A methionine in a loop just beyond a short strand is the landmark of this site, offering a binder both a greasy side chain and backbone groups for hydrogen bonding. It belongs to the target, a Trm112 family protein from a Bryobacteraceae bacterium. All structures and binding changes described here were predicted by computation, and none was observed experimentally.

Target sequence: MPVDKELLEILCCPVTRVPLRLASPELVARINERVRAGALKYQNGATVKDELQEALLTTDGLRIYAVRDDIPIMLADESIPVDQFDEELKQAILHEATAAGAEASST

Starting design, an 86-residue minibinder: EEEEEEEERELLEELRDLWILFQEDPSEEVVEEFVPVVRKFKKNRSLKKKVKVLAKNFIILIKKHMPPDDAEEFIDILEEVIDDDD

Folding the sequences together gives this model.
Amino acid sequence: MPVDKELLEILCCPVTRVPLRLASPELVARINERVRAGALKYQNGATVKDELQEALLTTDGLRIYAVRDDIPIMLADESIPVDQFDEELKQAILHEATAAGAEASST
Amino acid sequence: EEEEEEEERELLEELRDLWILFQEDPSEEVVEEFVPVVRKFKKNRSLKKKVKVLAKNFIILIKKHMPPDDAEEFIDILEEVIDDDD
């Protein structure tokens, strides 16, 4: 079952306690391209080997948390740091991660 | 209705805080605090989905940080919440 809005209301980044946003399926697919290439590492330095079902973006723009088998994996050491992405994808991630904060002014 | 929802949210926030605390201090004592709170929700169907997700995350953390022999009873209790189908 996909992560829904009610679940996101109770989850937060275990490191910084900021809220989370659910990444679009298109963004997840782009992240998974990097996973398949063996190009991503978790915070703990291990290579991300399994593709993400869904991704949760911290609203501070720093970290991504994987959803696997319908379970958000909210482990600080298994977060995926955003700063490791190429600039194009990093900006797409940051845009989605911060859009709710930017859109709070009703644009 | 609103009082019940607030109590449920407070309990969910307690579960979340314990789950975060366990990541900072993966001790049996934190697991022992988590389990009784989950049991309060065992018969509450309106919260079952949210509690299932928190319980699944906690099981992952328990398996990651605790020896299986020490953790087995706690995992079994949490899995009962997850597997409680109609």
């Amino acid at each position: 079952m996909p992560v829904d809005k009610e679940l996101l209301e109770i989850l937060c980044c275990p490191v910084t306690r900021v809220p989370l946003r659910l990444a679009s399926p298109e963004l997840v697919a782009r992240i998974n391209e990097r996973v398949r290439a063996g190009a991503l590492k978790y915070q703990n330095g291990a290579t991300v080997k399994d593709e993400l079902q869904e991704a949760l973006l911290t609203t501070d723009g720093l970290r991504i948390y994987a959803v696997r088998d319908d379970i958000p994996i909210m482990l600080a050491d298994e977060s995926i740091p955003v700063d490791q992405f190429d600039e194009e994808l990093k900006q797409a991630i940051l845009h989605e991660a911060t859009a709710a904060g930017a859109e709070a002014s009703s644009t | 209705e609103e009082e019940e929802e607030e109590e449920e949210r407070e309990l969910l926030e307690e579960l979340r805080d314990l789950w975060i605390l366990f990541q900072e201090d993966p001790s049996e004592e934190v697991v022992e605090e988590f389990v009784p709170v989950v049991r309060k929700f065992k018969k509450n169907r309106s919260l079952k989905k949210k509690v299932k997700v928190l319980a699944k995350n906690f099981i992952i953390l328990i398996k990651k940080h605790m020896p299986p022999d020490d953790a087995e009873e706690f995992i079994d209790i949490l899995e009962e919440v997850i597997d409680d189908d109609d």

That methionine is the target's Met74. At the start, its backbone was hydrogen bonded to Gln23 on the binder's first helix and Asn57 on the third. Those helices also reached the target's own helix, around Glu6, Leu7 and Ile10. Each mutant of the binder was compared with the reference, meaning the best design up to that point.

## Positions 61 and 64

Lysine in place of Leu61, with asparagine in place of Lys64, gave a predicted loss of affinity. Leu61 had rested against the target's Leu75, while Lys64 had formed a salt bridge with the target's Glu78. The mutant could not be placed reliably, so its contacts were unknown, but giving up both a nonpolar contact and a charge pair was a plausible cause. The starting design remained the reference.

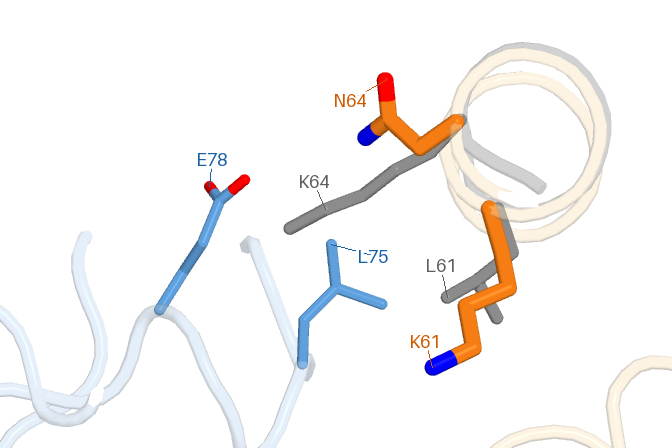
Lysine in place of Leu61 and asparagine in place of Lys64 near the target's Leu75 and Glu78, with old side chains gray, new ones orange and target residues blue. The close-ups each come from a single predicted structure, whose polar contacts are dashed; a bond that most other predictions lack is treated as absent in the text.

## Positions 20 and 60

Relative to the reference, glutamate in place of Ile20 and valine in place of Ile60 made the modelled interaction weaker. Ile20 had grazed the target's Cys12, Pro14 and Arg17, and Ile60 had leaned on its Leu75. Again the binding geometry was uncertain. A charge beside the nonpolar proline may have been costly, though the shorter valine could also have contributed. Neither mutation was kept.

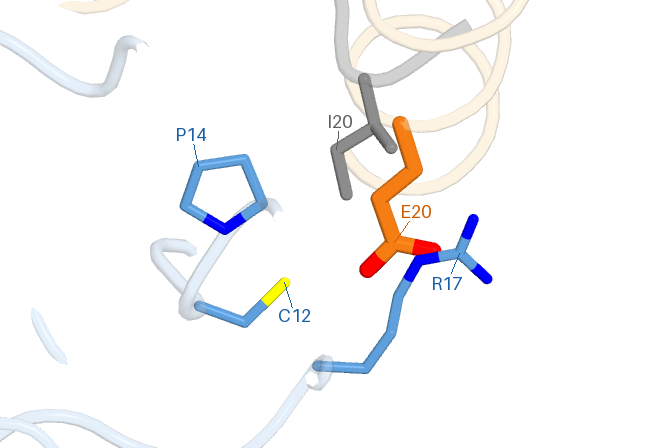
Glutamate in place of Ile20, with the target's Cys12, Pro14 and Arg17.

## Position 19

Predicted binding strength with leucine in place of Trp19 was higher than for the reference. The tryptophan had lain against the target's Met74, which leucine only brushed. Elsewhere, the binder's Lys50 gained a salt bridge to the target's Asp4, and its Gln23 lost contact with the target's Pro14. Perhaps the smaller side chain let the helices settle more comfortably. This mutant became the reference.

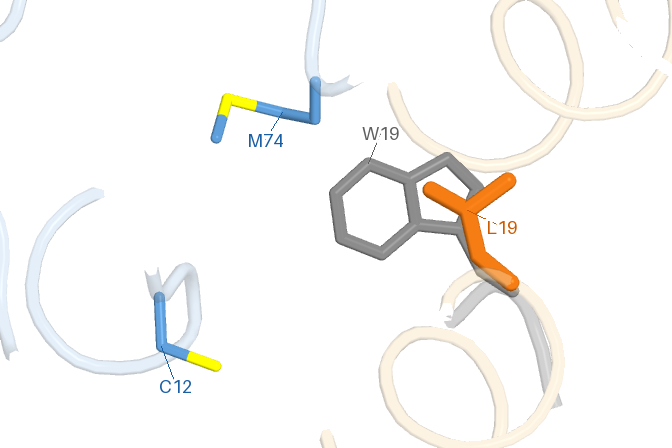
Leucine in place of Trp19, with the target's Cys12 and Met74.

## Positions 9 and 12

With phenylalanine in place of Arg9 and tyrosine in place of Leu12, engagement was expected to be impaired. Both original residues had touched the target's Ile10, and Arg9 had paired with its Glu9. Neither ring made a lasting contact. The binder's Arg16 also lost its hydrogen bond to the backbone of target Ile10, and its Glu24 parted from target Arg17, suggesting that the first helix had been displaced. The pair was dropped.

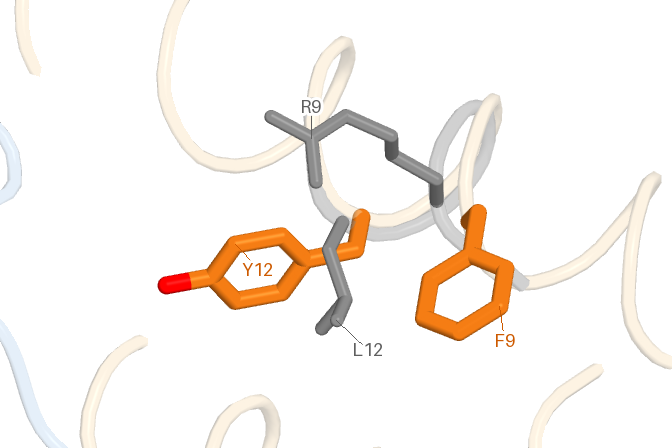
Phenylalanine in place of Arg9 and tyrosine in place of Leu12, with the old binder laid onto the new pose and no target residue near enough to draw.

## Positions 47 and 50

The next mutant carried lysine in place of Leu47 and isoleucine in place of Lys50, and its computed affinity increased. Lys50 had formed salt bridges with the target's Asp4 and Glu6 while lying against Glu6 and Leu7. Isoleucine kept that packing and extended it to the target's Ile10. Meanwhile Lys47, at a previously idle loop position, took over the bridge to Glu6. The two seemed to divide the work, one covering nonpolar surface and one supplying charge. Both were carried forward.

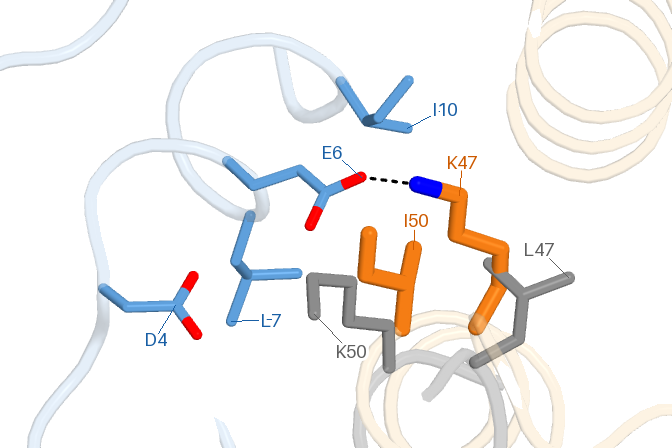
Lysine in place of Leu47 and isoleucine in place of Lys50, with the target's Asp4, Glu6, Leu7 and Ile10.

## Positions 5 and 23

Aspartate in place of Glu5, with valine in place of Gln23, brought a predicted drop in affinity. Aspartate avoided the close approach of Glu5 to the like-charged target Glu6. However, Gln23 had hydrogen bonded to the backbone of the target's Met74 and Ala76 and touched Leu75, and valine did none of this. Losing the amide probably outweighed any electrostatic relief, and the reference stood.

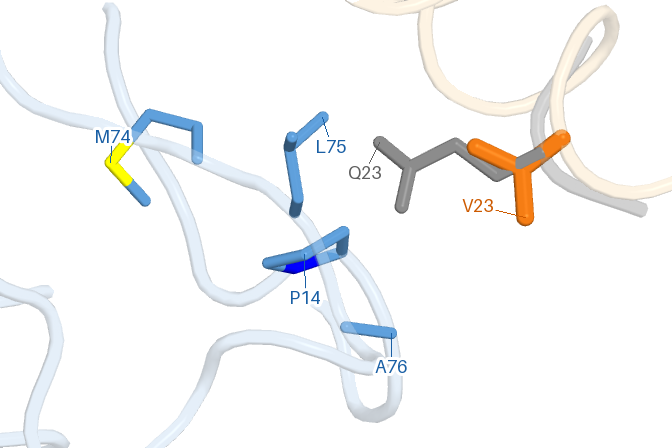
Valine in place of Gln23, with the target's Pro14, Met74, Leu75 and Ala76.

## Positions 12 and 53

Valine in place of Leu12 and tyrosine in place of Val53 weakened the computed interaction. Val12 still touched the target's Ile10. Tyr53 retained contact with the target's Leu7 and Pro72 and added a hydrogen bond to the backbone of its Asp70. Yet the binder's Arg9 lost its salt bridge and Lys47 stopped packing against target Glu6, so the larger ring may have disturbed the fit. Neither mutation was retained.

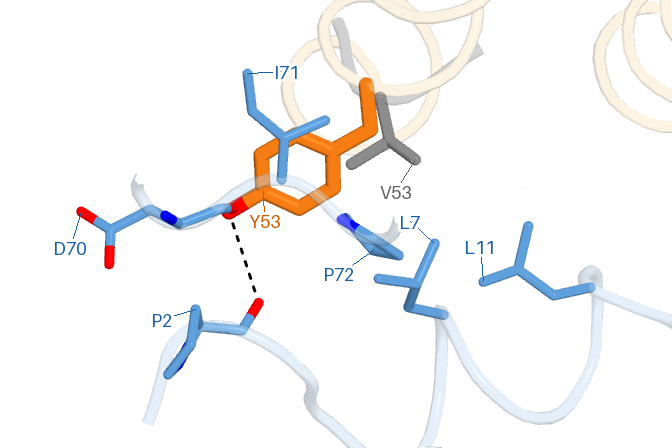
Tyrosine in place of Val53, with target residues including Leu7, Asp70 and Pro72.

## Position 45

With proline in place of Arg45, predicted binding was about level with the reference. Neither residue made steady contact with the target from this loop, which apparently tolerated proline's restricted backbone. The reference kept its arginine.

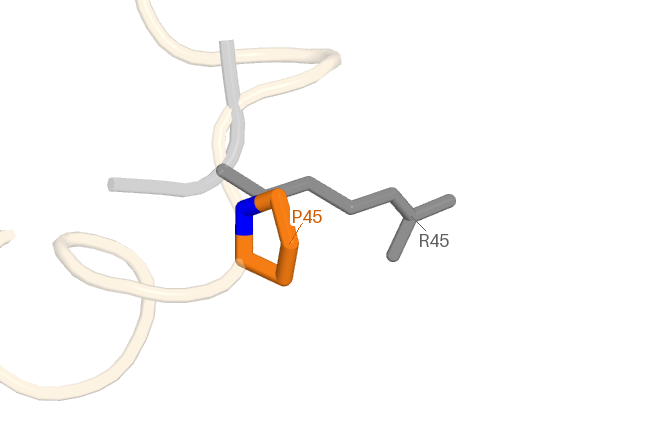
Proline in place of Arg45, with no target residue near enough to draw.

## Positions 12 and 57

Giving the binder valine in place of Leu12 and histidine in place of Asn57 was expected to impair engagement. Val12 again touched target Ile10, and again the binder's Arg9 lost its salt bridge. Histidine lay against the target's Ile73, Met74 and Leu75 as asparagine had, but lacked the hydrogen bonds to the backbone of Pro72 and Met74. The binder's Ile60 also left target Leu75. An amide can donate and accept hydrogen bonds in a geometry the ring probably could not match. The mutant was set aside.

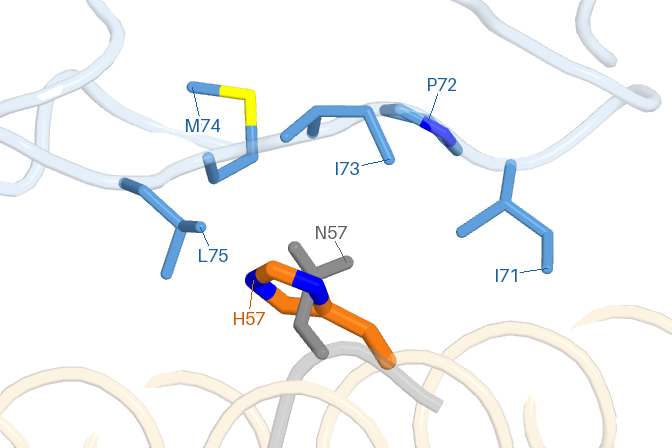
Histidine in place of Asn57, with the target's Ile71 through Leu75.

## Positions 9 and 12 again

This mutant had glutamate in place of Arg9 and phenylalanine in place of Leu12, and modelled affinity decreased. Phenylalanine preserved contact with the target's Ile10, but the new glutamate lost arginine's salt bridge and packing. Putting an acid near the target's Glu9 was a likely penalty, although the ring's share could not be separated. The reference was unchanged.

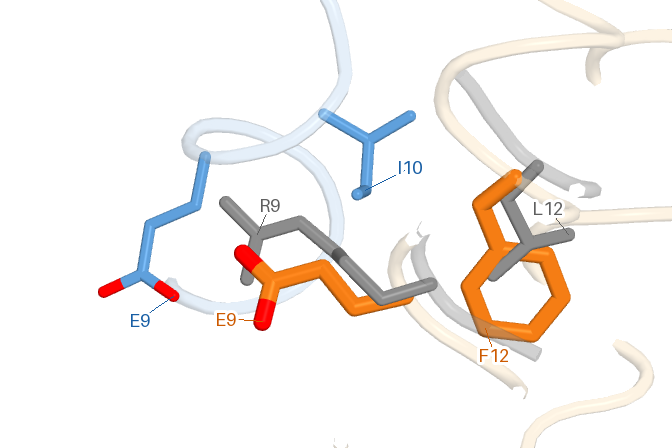
Glutamate in place of Arg9 and phenylalanine in place of Leu12, with the target's Glu9 and Ile10.

## Positions 12 and 53 again

Tryptophan in place of Leu12, with methionine in place of Val53, gave a large predicted loss of affinity. Trp12 still met the target's Ile10, while Met53 kept the target's Pro72 but exchanged Leu7 for Leu11. The binder's Arg9 lost both its salt bridge and its packing. Two enlarged side chains may have crowded the target's helix, and both were discarded.

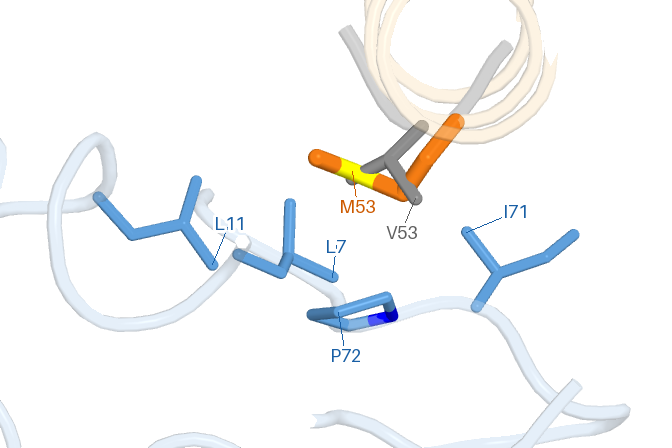
Methionine in place of Val53, with the target's Leu7, Leu11, Ile71 and Pro72.

## Positions 50 and 57

Against the reference, methionine in place of Ile50 and tyrosine in place of Asn57 made the predicted interaction weaker. Methionine reached the target's Asp4 at the expense of its Ile10. Tyrosine held only the target's Met74, losing the hydrogen bond to Pro72 and the packing on Ile73 and Leu75. The binder's Gln23 also lost its hydrogen bonds to the target backbone, as though the ring had pushed the loop away. Neither mutation was adopted.

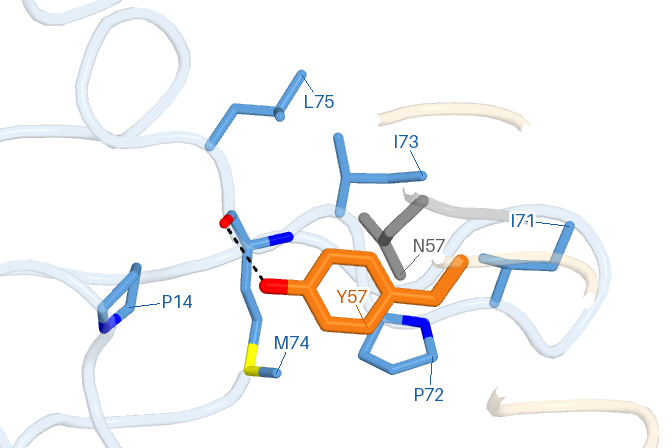
Tyrosine in place of Asn57, with the target's Pro14 and Ile71 through Leu75.

## Positions 20 and 54

Computed binding with methionine in place of Ile20 and phenylalanine in place of Leu54 seemed level with the reference. Met20 added the target's Cys12 to existing contacts with Pro14 and Arg17. Phe54 pressed against the target's Ile10 and Leu11, where leucine had only skimmed Leu11. The extra contact brought no evident benefit, so the reference stayed.

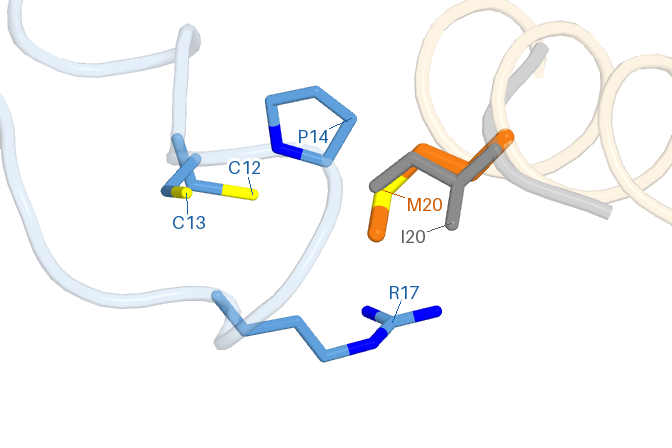
Methionine in place of Ile20, with the target's Cys12, Cys13, Pro14 and Arg17.

## Positions 8 and 13

With leucine in place of Glu8 and lysine in place of Glu13, engagement was predicted to be enhanced. Position 8 stayed clear of the target, position 13 only grazed its Ile10, and the binder's Arg9 stopped packing there. The contacts did not explain the gain, though reduced negative charge may have suited this acidic target. The mutant became the reference.

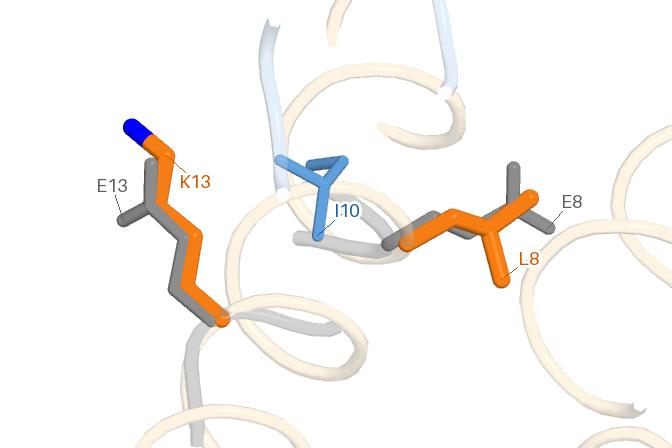
Leucine in place of Glu8 and lysine in place of Glu13, with the target's Ile10.

## Positions 1 and 85

The binder next received serine in place of Glu1 and asparagine in place of Asp85, and predicted affinity rose. These positions, at the ends of the chain, made no steady target contact before or after. Removing acids may again have eased long-range repulsion, but no contact accounted for the result. Both mutations were carried forward.

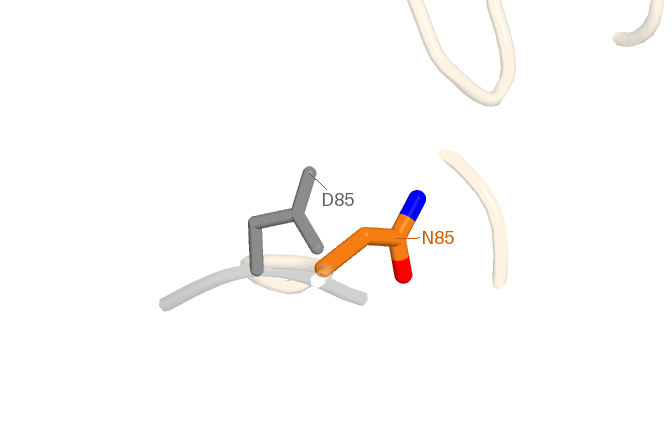
Asparagine in place of Asp85, with no target residue near enough to draw.

## Positions 47 and 50 again

Serine in place of Lys47, with leucine in place of Ile50, led to a predicted affinity loss. The salt bridge to the target's Glu6 became a hydrogen bond, and Leu50 exchanged that glutamate for the target's Leu11. Although the binder's Arg9 and Lys13 gained packing on target Ile10, its Leu12 left that residue and its Val53 left target Leu7. Either the lost charge or the altered branching could have been responsible. The reference stood.

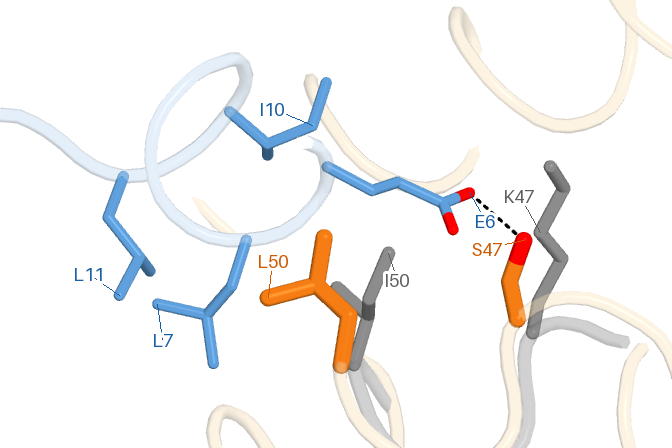
Serine in place of Lys47 and leucine in place of Ile50, with the target's Glu6, Leu7, Ile10 and Leu11.

## Positions 20 and 60 again

Threonine in place of both Ile20 and Ile60 left the modelled interaction about as strong as before. Thr20 still touched the target's Pro14 and Arg17, and Thr60 its Leu75, perhaps because threonine shares isoleucine's branching. The binder's Glu24 regained a salt bridge to target Arg17, while its Lys64 lost the one to target Glu78 and its Gln23 slipped off target Leu75. The isoleucines were retained.

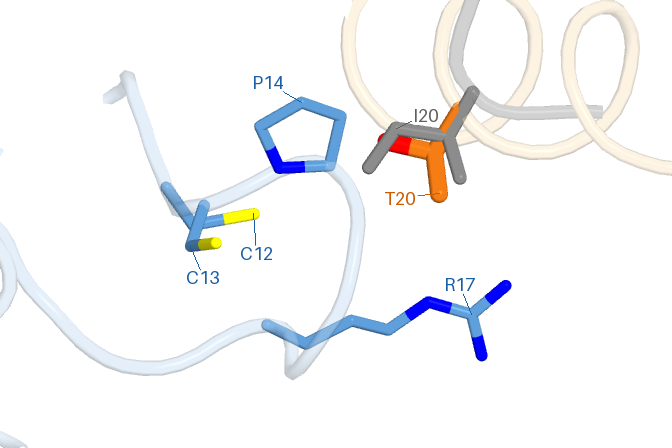
Threonine in place of Ile20, with the target's Cys12, Cys13, Pro14 and Arg17.

## Positions 12 and 57 again

Predicted binding with asparagine in place of Leu12 and tyrosine in place of Asn57 was far lower than for the reference. Asn12 set a polar amide against the target's nonpolar Ile10, and Tyr57 again held only the target's Met74. The binder's Leu15, Leu19 and Ile20 gained contacts, but its Arg16 left the target's Leu11 and Cys12. Mismatches on both helices probably added up, and the mutant was dropped.

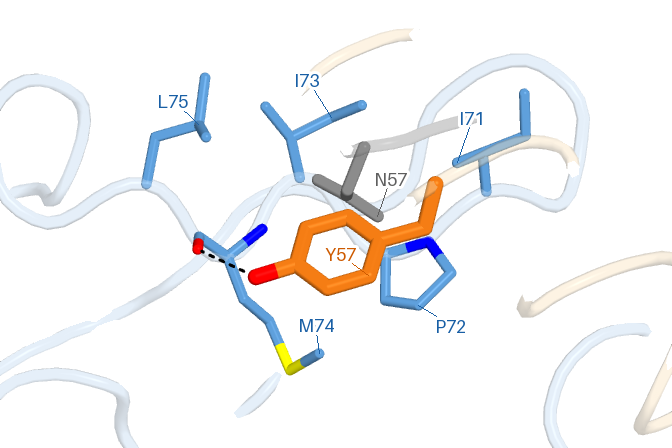
Tyrosine in place of Asn57, with the target's Ile71 through Leu75.

## What the target wants

The best design overall carried Ser1, Leu8, Lys13, Leu19, Lys47, Ile50 and Asn85. It was predicted to bind far better than the start, with a confidently modelled interface.

Final design: SEEEEEELRELLKELRDLLILFQEDPSEEVVEEFVPVVRKFKKNRSKKKIVKVLAKNFIILIKKHMPPDDAEEFIDILEEVIDDND

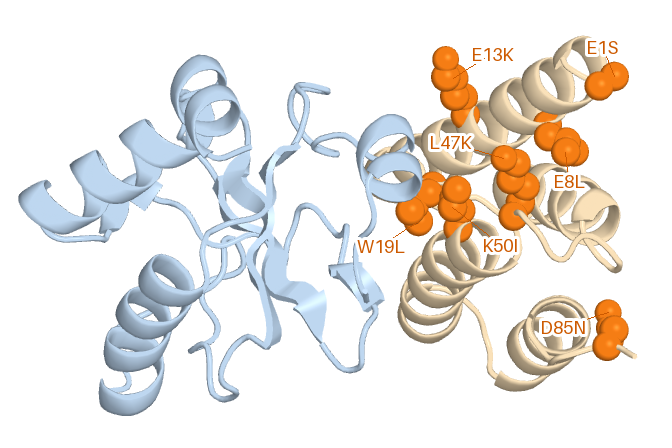
The final complex, with the target pale blue, the binder pale orange and side chains that differ from the start as orange spheres.

The predictions favored amides at binder positions 23 and 57, hydrogen bonding to the target backbone around Met74, and Arg16 doing likewise at target Ile10. They favored moderately sized aliphatic side chains for the nonpolar surface: the binder's Leu12, Ile50 and Val53 against the target's Leu7, Ile10 and Pro72, and its Ile60 and Leu61 against target Leu75. Leucine was preferred to tryptophan at binder position 19, while position 20 tolerated methionine or threonine.

Around the rim, the favored design matched charges, with the binder's Lys47, Lys49 and Lys64 meeting the target's Glu6, Asp4 and Glu78, and its Asp17 meeting target Arg17. Fewer acids elsewhere on the binder also seemed helpful. The predictions argued against acids at binder positions 9 and 20, bulk at 12 or 53, and rings at 57. Most mutations came in pairs, however, so these preferences for individual positions remain inferences.